# Side-chain changes in a nanobody against a DUF6471 domain-containing protein

The starting design is a nanobody (VHH) directed at a DUF6471 domain-containing protein from Alteromonadaceae. All structures and binding outcomes here are computed predictions, and none has been measured. Residues are numbered sequentially along each chain, not by an antibody scheme.

Target sequence: MDPQESINNRIALEPYKLAVKRYIRAMMMLKGVKYEDLSDALASRGIVIKAGNLRSKINKGMIATDLFIALIEILDVQQTAMVDILKLLDQSSENS

Starting nanobody: QVQLQESGGGLVQAGGSLRLSCAASGRTDGISYMGWFRQAPGKEREFVAAVHYINGSTYNADSVKGRFTISRDNAKNTVSLQMNSLKPEDTAVYYCAALIFIYVGPKFYIYWGQGTQVTVSS

Predicted starting complex, target first:
Amino acid sequence: MDPQESINNRIALEPYKLAVKRYIRAMMMLKGVKYEDLSDALASRGIVIKAGNLRSKINKGMIATDLFIALIEILDVQQTAMVDILKLLDQSSENS
Amino acid sequence: QVQLQESGGGLVQAGGSLRLSCAASGRTDGISYMGWFRQAPGKEREFVAAVHYINGSTYNADSVKGRFTISRDNAKNTVSLQMNSLKPEDTAVYYCAALIFIYVGPKFYIYWGQGTQVTVSS
């Protein structure tokens, strides 16, 4: 693999990471959900992630797809998630 | 730059109904959600209901499902909360909220109304 391709991929994917981060944090604020609440809800599903580690993953946009689906289900925002995330991406490209 | 004005609060007997209304003015074209929170004395502010502006989906807190209905009038940038089968536990200050995504940096904001008192007597 060309090392420059790997760097280019990370740069190109950054807007996707930001959109996911922004969306999750916005829905937490909208529904009054704290990282401790998310950690507790994950634990009840057998997924053990401490609130501090969860905060770090979300703030960096470093959320694996399976964890992302679990968070969307816990927040109960599956009806709007993709619409909002795609709109966040679209507006980011217009502001470049 | 979004201003929210609530109306419709008051005193009602248990089992009764009230309808809250919230009008948004100012820079409203970026609103993604409007909704309601409430805060009882000595308690944290809690989510009640929200409506999504793009697709009309609604979310309700479990404590009010089946009793409260949020609705939206697109033409007036107004949301309403129909509150039925009211209980003394519903007594609180109800706040209208609007969530707006800001696309410069990693920001979003929630704008809040001044609040309207709902009191449910037994």
């Amino acid at each position: 693999m060309d090392p420059q391709e790997s760097i280019n991929n990370r740069i190109a994917l950054e807007p996707y990471k930001l959109a996911v981060k922004r969306y999750i944090r916005a829905m937490m604020m909208l529904k009054g959900v704290k990282y401790e609440d998310l950690s507790d809800a994950l634990a009840s599903r057998g997924i053990v992630i401490k609130a501090g580690n969860l905060r770090s993953k979300i703030n960096k946009g470093m959320i694996a797809t399976d964890l992302f689906i679990a968070l969307i289900e816990i927040l109960d925002v599956q009806q709007t998630a993709m619409v909002d995330i795609l709109k966040l991406l679209d507006q980011s490209s217009e502001n470049s | 730059q979004v201003q929210l004005q609530e109306s419709g609060g008051g005193l009602v007997q248990a089992g009764g109904s009230l309808r809250l209304s919230c009008a948004a003015s100012g820079r409203t074209d970026g609103i993604s959600y409007m909704g309601w929170f409430r805060q009882a004395p000595g308690k944290e502010r809690e989510f009640v209901a929200a409506v999504h502006y793009i697709n009309g989906s609604t979310y309700n807190a479990d404590s009010v499902k089946g009793r409260f209905t949020i609705s939206r009038d697109n033409a007036k940038n107004t949301v309403s909360l129909q509150m039925n089968s009211l209980k003394p536990e519903d007594t609180a200050v109800y706040y209208c909220a609007a969530l707006i995504f800001i696309y410069v940096g990693p920001k979003f904001y929630i704008y809040w109304g001044q609040g309207t008192q709902v009191t449910v007597s037994s």

The nanobody lies across two helical stretches of the target and neighboring loops. Its Y33 in CDR1 rests against target M27, L30 and D84 and hydrogen-bonds to T80 and D84. Binder F37, A50 and L99 also surround target L30. CDR2 follows the target from D76 to K87, while CDR3 covers target R22, R25, A26, M29, L88 and Q91. In the framework, F47 meets target K31 and E44 forms a salt bridge with target K34.

Each design is built on, and compared with, the current lead, which is initially this nanobody.

## Design 1: N55S and T58D

With N55S and T58D in place, predicted binding falls. In CDR2, N55 hydrogen-bonds to the backbone of target Q79, whereas the shorter serine only grazes T80. T58 brushes target Q79, and aspartate makes no lasting contact. Binder S57 also loses Q79, and A50 loses L30. A looser hold on the Q79 loop may explain the decline, and neither change is kept.

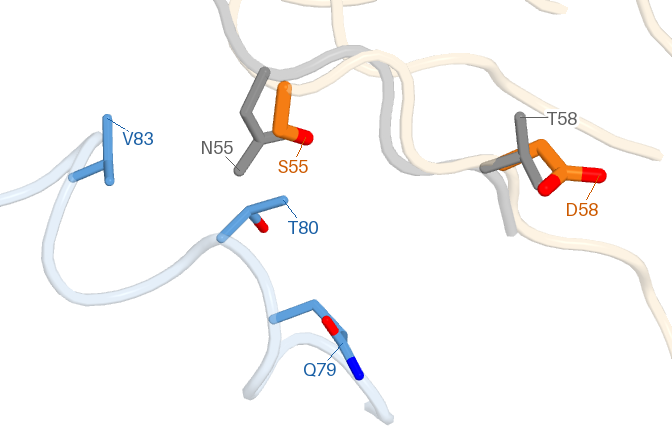
N55S and T58D near target Q79, T80 and V83, with old side chains in gray, new ones in orange and target residues in blue. These views use one predicted model apiece and draw its polar contacts as dashes; only those that persist from model to model count as bonds in the text.

## Design 2: Y33R and F108L

Given Y33R and F108L, binding is expected to be greatly diminished, and no reliable complex emerges. Arginine could in principle pair with target D84, but it replaces a ring lying against M27 and L30 with a flexible, charged chain. In CDR3, leucine offers less surface than F108 presents to target R25, A26 and M29. Either loss could be responsible.

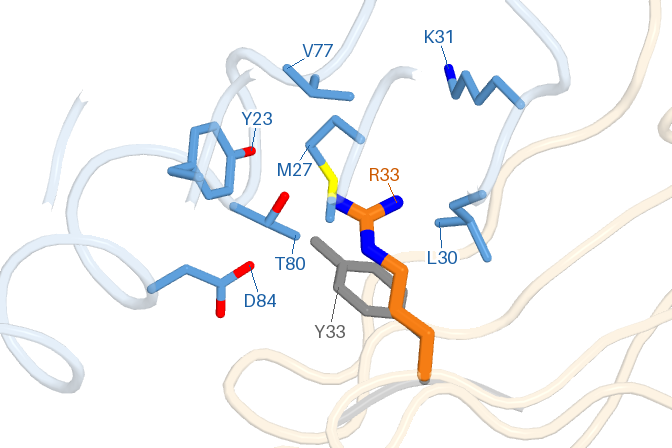
Y33R, laid onto the earlier design's pose, among target M27, L30, T80 and D84.

## Design 3: Y33S and Y103T

The predicted outlook for Y33S with Y103T is strongly negative, with the nanobody's position uncertain. Serine keeps a hydroxyl but is probably too short to reach target T80 and D84 or cover L30. Threonine removes the CDR3 tyrosine that touches and hydrogen-bonds to target Q91. The starting nanobody remains the current lead.

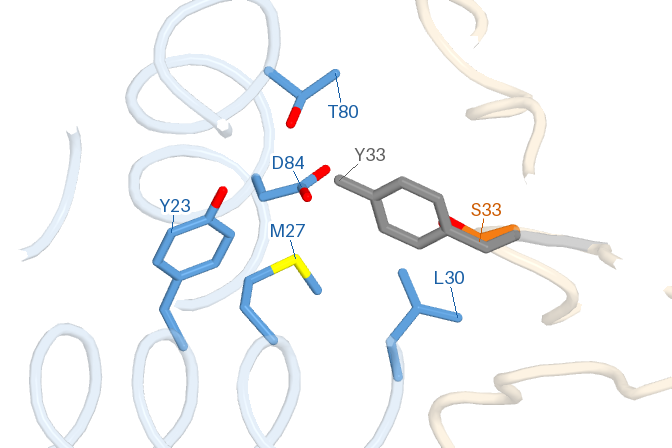
Y33S, laid onto the earlier design's pose, near target M27, L30, T80 and D84.

## Design 4: Y103S and I110M

For Y103S with I110M, the computed verdict is beneficial. Position 103 gives up its contacts with target Q91 and gains a backbone hydrogen bond to N95. I110 touches target M29, and the longer, flexible methionine reaches L30 as well, although binder L99 loses A26. Either change could supply the gain, and both enter the current lead. The ring at 103 appears dispensable, which points to Y33S as the likelier problem in design 3.

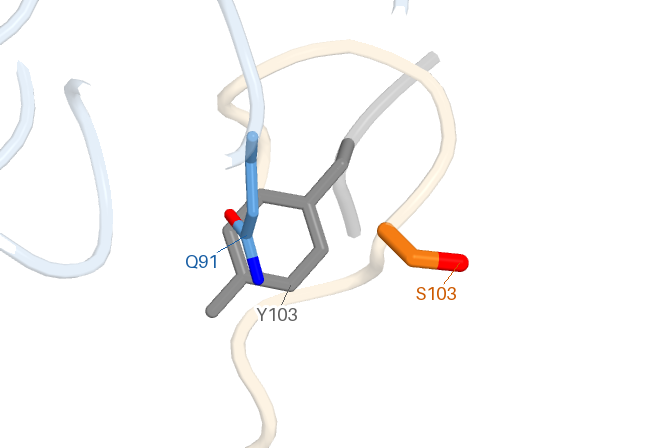
Y103S beside target Q91, with the old binder laid onto the new pose.

## Design 5: F101Y and M110Y

F101Y with M110Y is predicted to strongly disfavor complex formation, leaving no dependable binding mode. In CDR3, F101 sits against target A26 and L88, where an added hydroxyl may lack room or a partner. Tyrosine at 110 puts a rigid ring where methionine adapts to target M29 and L30. Both changes are dropped.

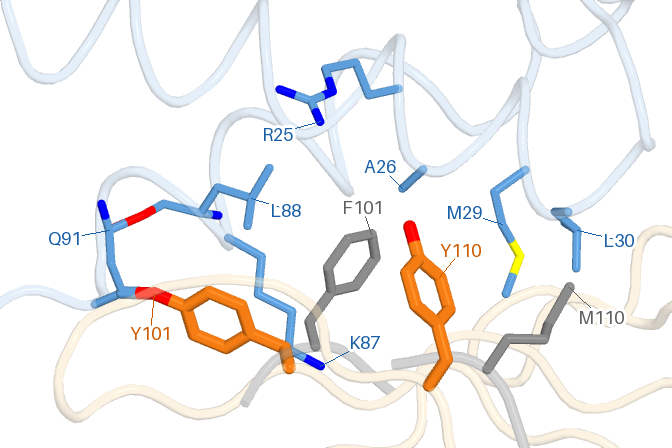
F101Y and M110Y near target A26, M29, L30 and L88.

## Design 6: N55Y and S57D

When N55Y and S57D are introduced, the modelled complex is much weaker. Y55 lies against target T80 and V83, and D57 against T80, but the hydrogen bonds from both positions to Q79 disappear. Binder I102 and K107 gain backbone hydrogen bonds to target R22, while the E44 salt bridge to K34 and contacts with V83 and D76 are lost. Such scattered effects suggest that the nanobody shifts. The current lead stands.

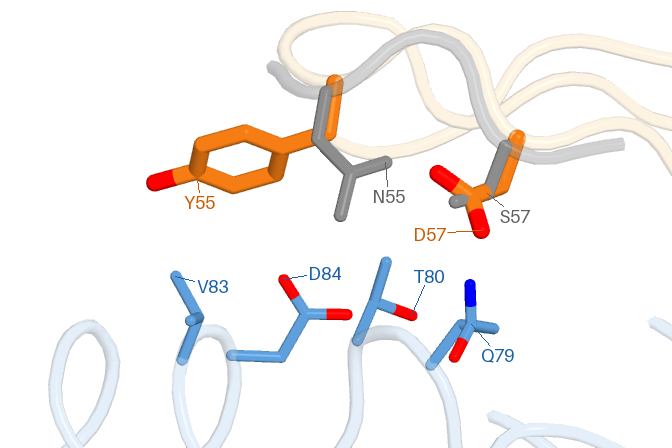
N55Y and S57D beside target Q79, T80, V83 and D84.

## Design 7: Y33L and A50G

With Y33L and A50G in place, predicted binding falls sharply and the complex cannot be placed reliably. Leucine is hydrophobic but cannot reproduce the tyrosine's hydrogen bonds to target T80 and D84. Glycine removes the CDR2 methyl group that meets target L30. Together they probably hollow out the center of the interface.

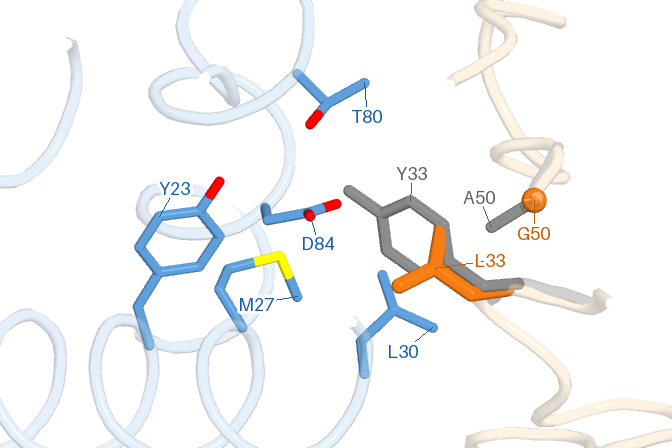
Y33L and A50G, laid onto the earlier design's pose, near target M27, L30, T80 and D84.

## Design 8: A50R and F101L

Given A50R and F101L, expected binding is far poorer, with no trustworthy arrangement of the chains. Arginine brings bulk and charge to the space where alanine meets target L30. Leucine keeps position 101 hydrophobic while shrinking the group that faces target A26 and L88. On chemical grounds A50R is the harsher change, though this design cannot separate them.

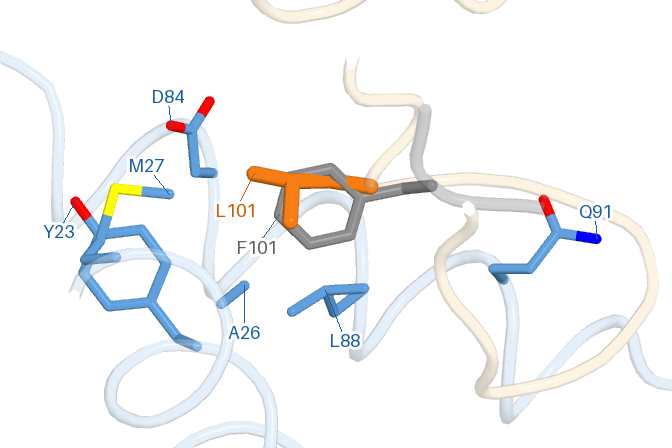
F101L among target A26, M27, D84 and L88.

## Design 9: Y59V and F108W

For Y59V with F108W, the predicted outlook is very unfavorable, and the docking is uncertain. Y59 in CDR2 touches target K31, D76, V77 and T80 and hydrogen-bonds to V77 and T80. Valine has neither that reach nor a hydroxyl. Tryptophan may also be too large for the place F108 occupies against target R25, A26 and M29.

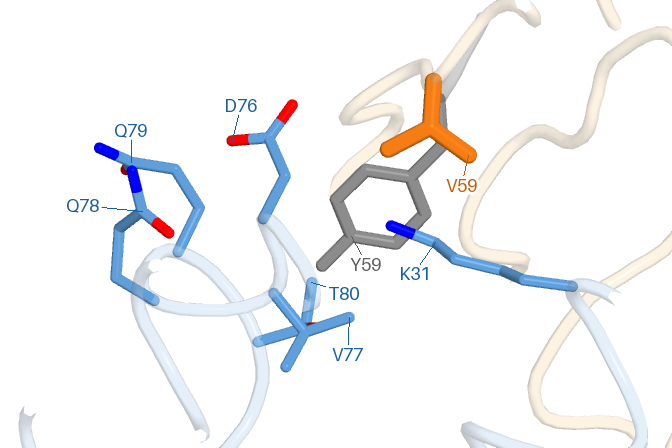
Y59V near target K31, D76, V77 and T80.

## Design 10: Y33R and A50T

The computed verdict on Y33R with A50T is strongly detrimental, and no convincing complex forms. Arginine again displaces the ring that links target M27 and L30 with T80 and D84. Threonine adds a branched, polar group beside target L30. The resemblance to design 2 suggests that arginine suits position 33 poorly.

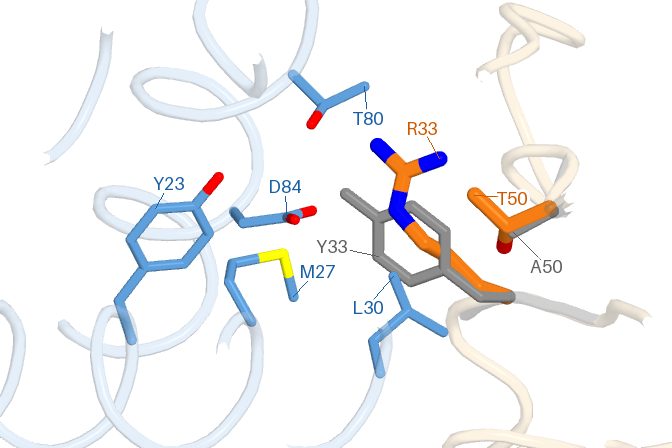
Y33R and A50T, laid onto the earlier design's pose, near target M27, L30, T80 and D84.

## Design 11: H52N and N55K

H52N with N55K is expected to heavily disfavor the complex, whose geometry becomes unreliable. In CDR2, H52 rests against target T80 and V83 and hydrogen-bonds to D84. Asparagine can donate a hydrogen bond but offers less packing surface. Lysine removes the N55 amide, and probably its bond to the backbone of target Q79.

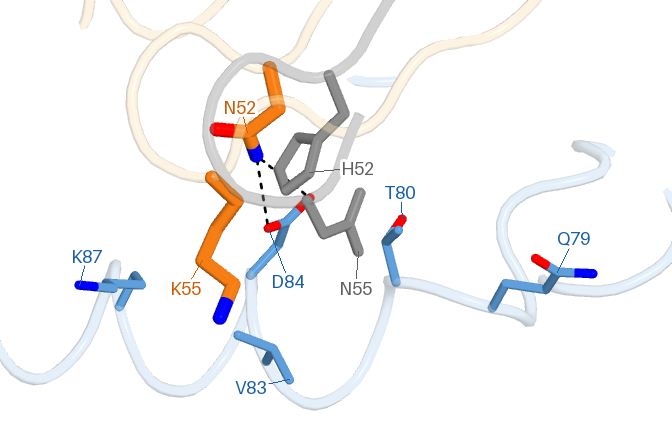
H52N and N55K near target Q79, T80, V83 and D84.

## Design 12: Y33L and I102N

When Y33L and I102N are introduced, the predicted complex is far weaker and has no well-defined orientation. I102 in CDR3 only skims target Q91, so it has little direct contact to lose. Loss of the Y33 ring and its hydrogen bonds to target T80 and D84 is the likelier cause, although asparagine could also disturb the loop.

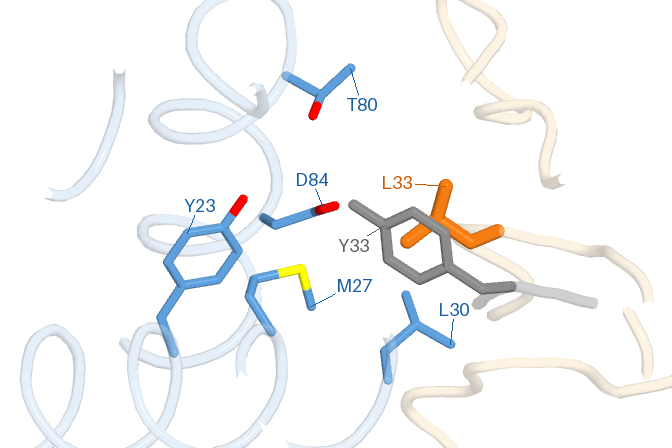
Y33L among target M27, L30, T80 and D84.

## Design 13: A50T and P106T

With A50T and P106T in place, modelled binding drops steeply. T50 still meets target L30. In CDR3, T106 still touches target R22 but lacks the backbone hydrogen bond made by proline. CDR2 also slackens, as I54 loses target V83 and Y59 loses its bond to the V77 backbone. Crowding at 50 or a more mobile CDR3 may contribute, but these modest contact losses do not fully explain the drop.

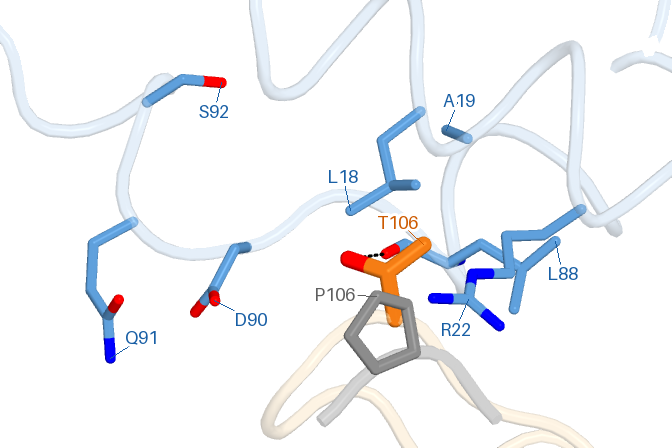
P106T near target L18, A19 and R22.

## Design 14: I54S and G105A

Given I54S and G105A, binding is expected to diminish. I54 in CDR2 lies against target V83, which serine scarcely reaches. Alanine at CDR3 position 105 brings only a glancing contact with target R22, where glycine has no steady one. The pair seems to surrender hydrophobic contact for little return, and design 4 remains the current lead.

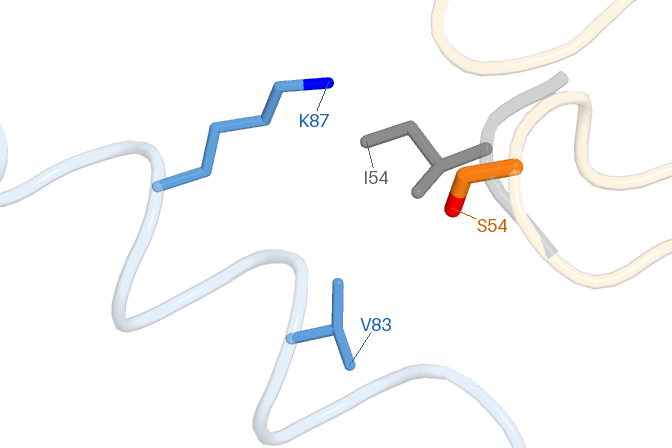
I54S beside target V83 and K87.

## Design 15: S57V and F101L

The predicted outlook for S57V with F101L is positive. Valine forgoes the serine's hydrogen bond to target Q79 but nestles against both Q79 and T80, so nonpolar contact may serve here. L101 leaves target A26, keeps L88, and adds contact with D84 and a backbone hydrogen bond to R22. Neighboring I102 now meets target K87 and L88.

Both changes join the current lead, with the credit unresolved. Since leucine is tolerated at 101, A50R is the probable culprit in design 8.

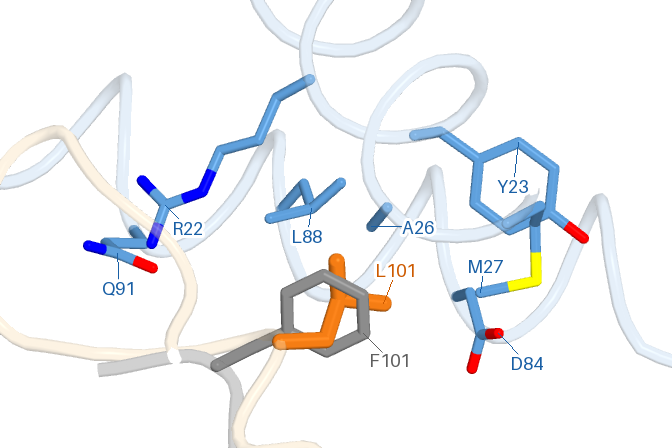
F101L among target R22, A26, D84 and L88.

## Design 16: I54D and K107T

For I54D with K107T, the computed verdict is favorable. I54 touches target V83 and K87, and aspartate trades this for a salt bridge with K87, a compensation unavailable to serine in design 14. In CDR3, K107 hardly meets target R22. Threonine contacts R22 and R25, hydrogen-bonding to R25 and, through the backbone, to R22. Removing a positive charge beside these arginines plausibly eases repulsion.

Binder I102 exchanges target K87 and L88 for a backbone bond to R22, while L99 regains A26 and S103 touches Q91. The pair is carried forward.

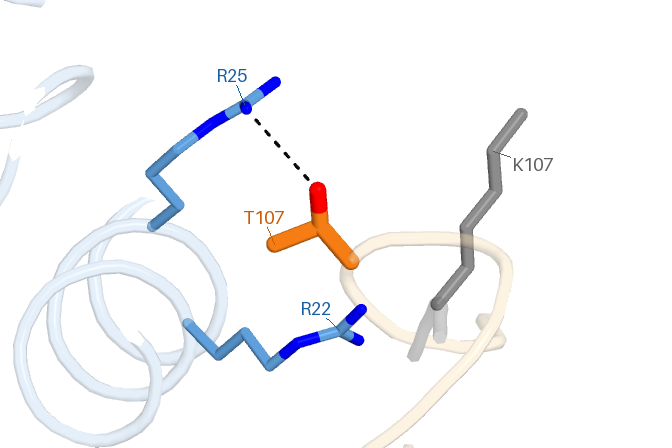
K107T beside target R22 and R25.

## Design 17: L101F and P106S

L101F with P106S is predicted to leave complex formation essentially unaffected. Phenylalanine touches target L88 and Q91 but lacks the leucine's D84 contact and backbone bond to Q91. S106 retains the backbone bond to target R22. Binder F108 gains L88 and M110 gains L30, while Y33 loses its packing against D84, and I102 and S103 lose backbone bonds to R22 and Q91. These exchanges appear to balance, and the current lead is retained.

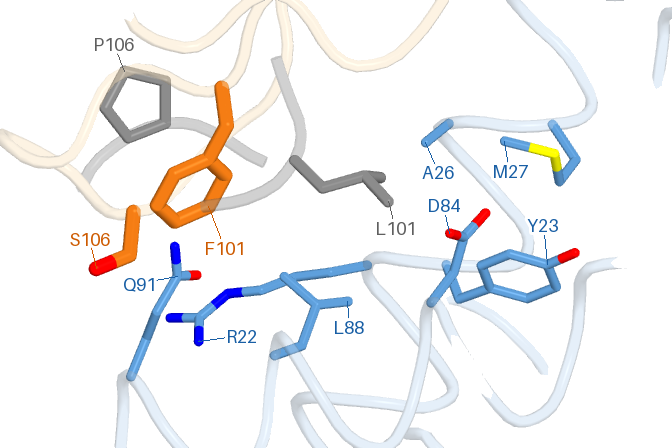
L101F and P106S near target R22, D84, L88 and Q91.

## The final design and what the target favors

Design 16 is the best overall, with a confidently modelled interface and far better predicted binding than the start. It carries I54D, S57V, F101L, Y103S, K107T and I110M.

Final nanobody: QVQLQESGGGLVQAGGSLRLSCAASGRTDGISYMGWFRQAPGKEREFVAAVHYDNGVTYNADSVKGRFTISRDNAKNTVSLQMNSLKPEDTAVYYCAALILISVGPTFYMYWGQGTQVTVSS

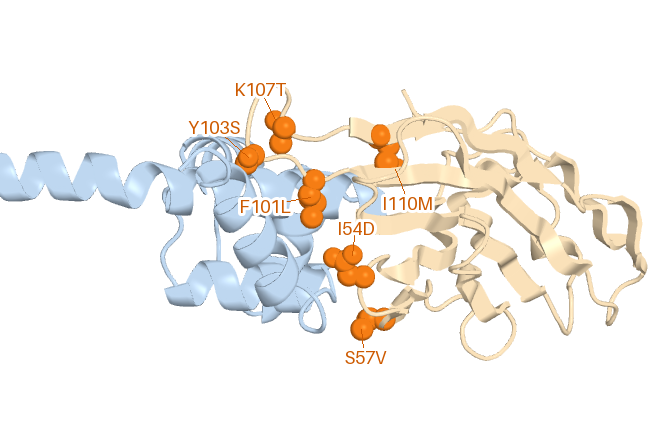
The final complex, with the target in pale blue, the binder in pale orange and side chains that differ from the start as orange spheres.

Because every change was tested in a pair, preferences at single positions are inferences. The predictions favor a conserved center, with binder Y33 supplying a ring for target M27 and L30 and a hydroxyl for T80 and D84, and a small alanine at 50 against L30. They also favor keeping H52 for target D84, Y59 for the V77–T80 loop, and F108 against R25, A26 and M29. Asparagine is preferred at 55, although its bond to target Q79 is absent from the final model.

Around that center, the predictions favor aspartate at 54 opposite target K87, and neutral threonine at 107 beside R22 and R25. They favor valine at 57 against Q79 and T80, leucine or phenylalanine at 101 against L88, a small polar serine at 103 near Q91 and S92, and flexible methionine at 110 against M29.

The changes to avoid, on these predictions, are replacing Y33 or Y59, enlarging or removing the A50 side chain, combining tyrosines at 101 and 110, and giving up the hydrophobic contact at 54 without gaining a charge partner.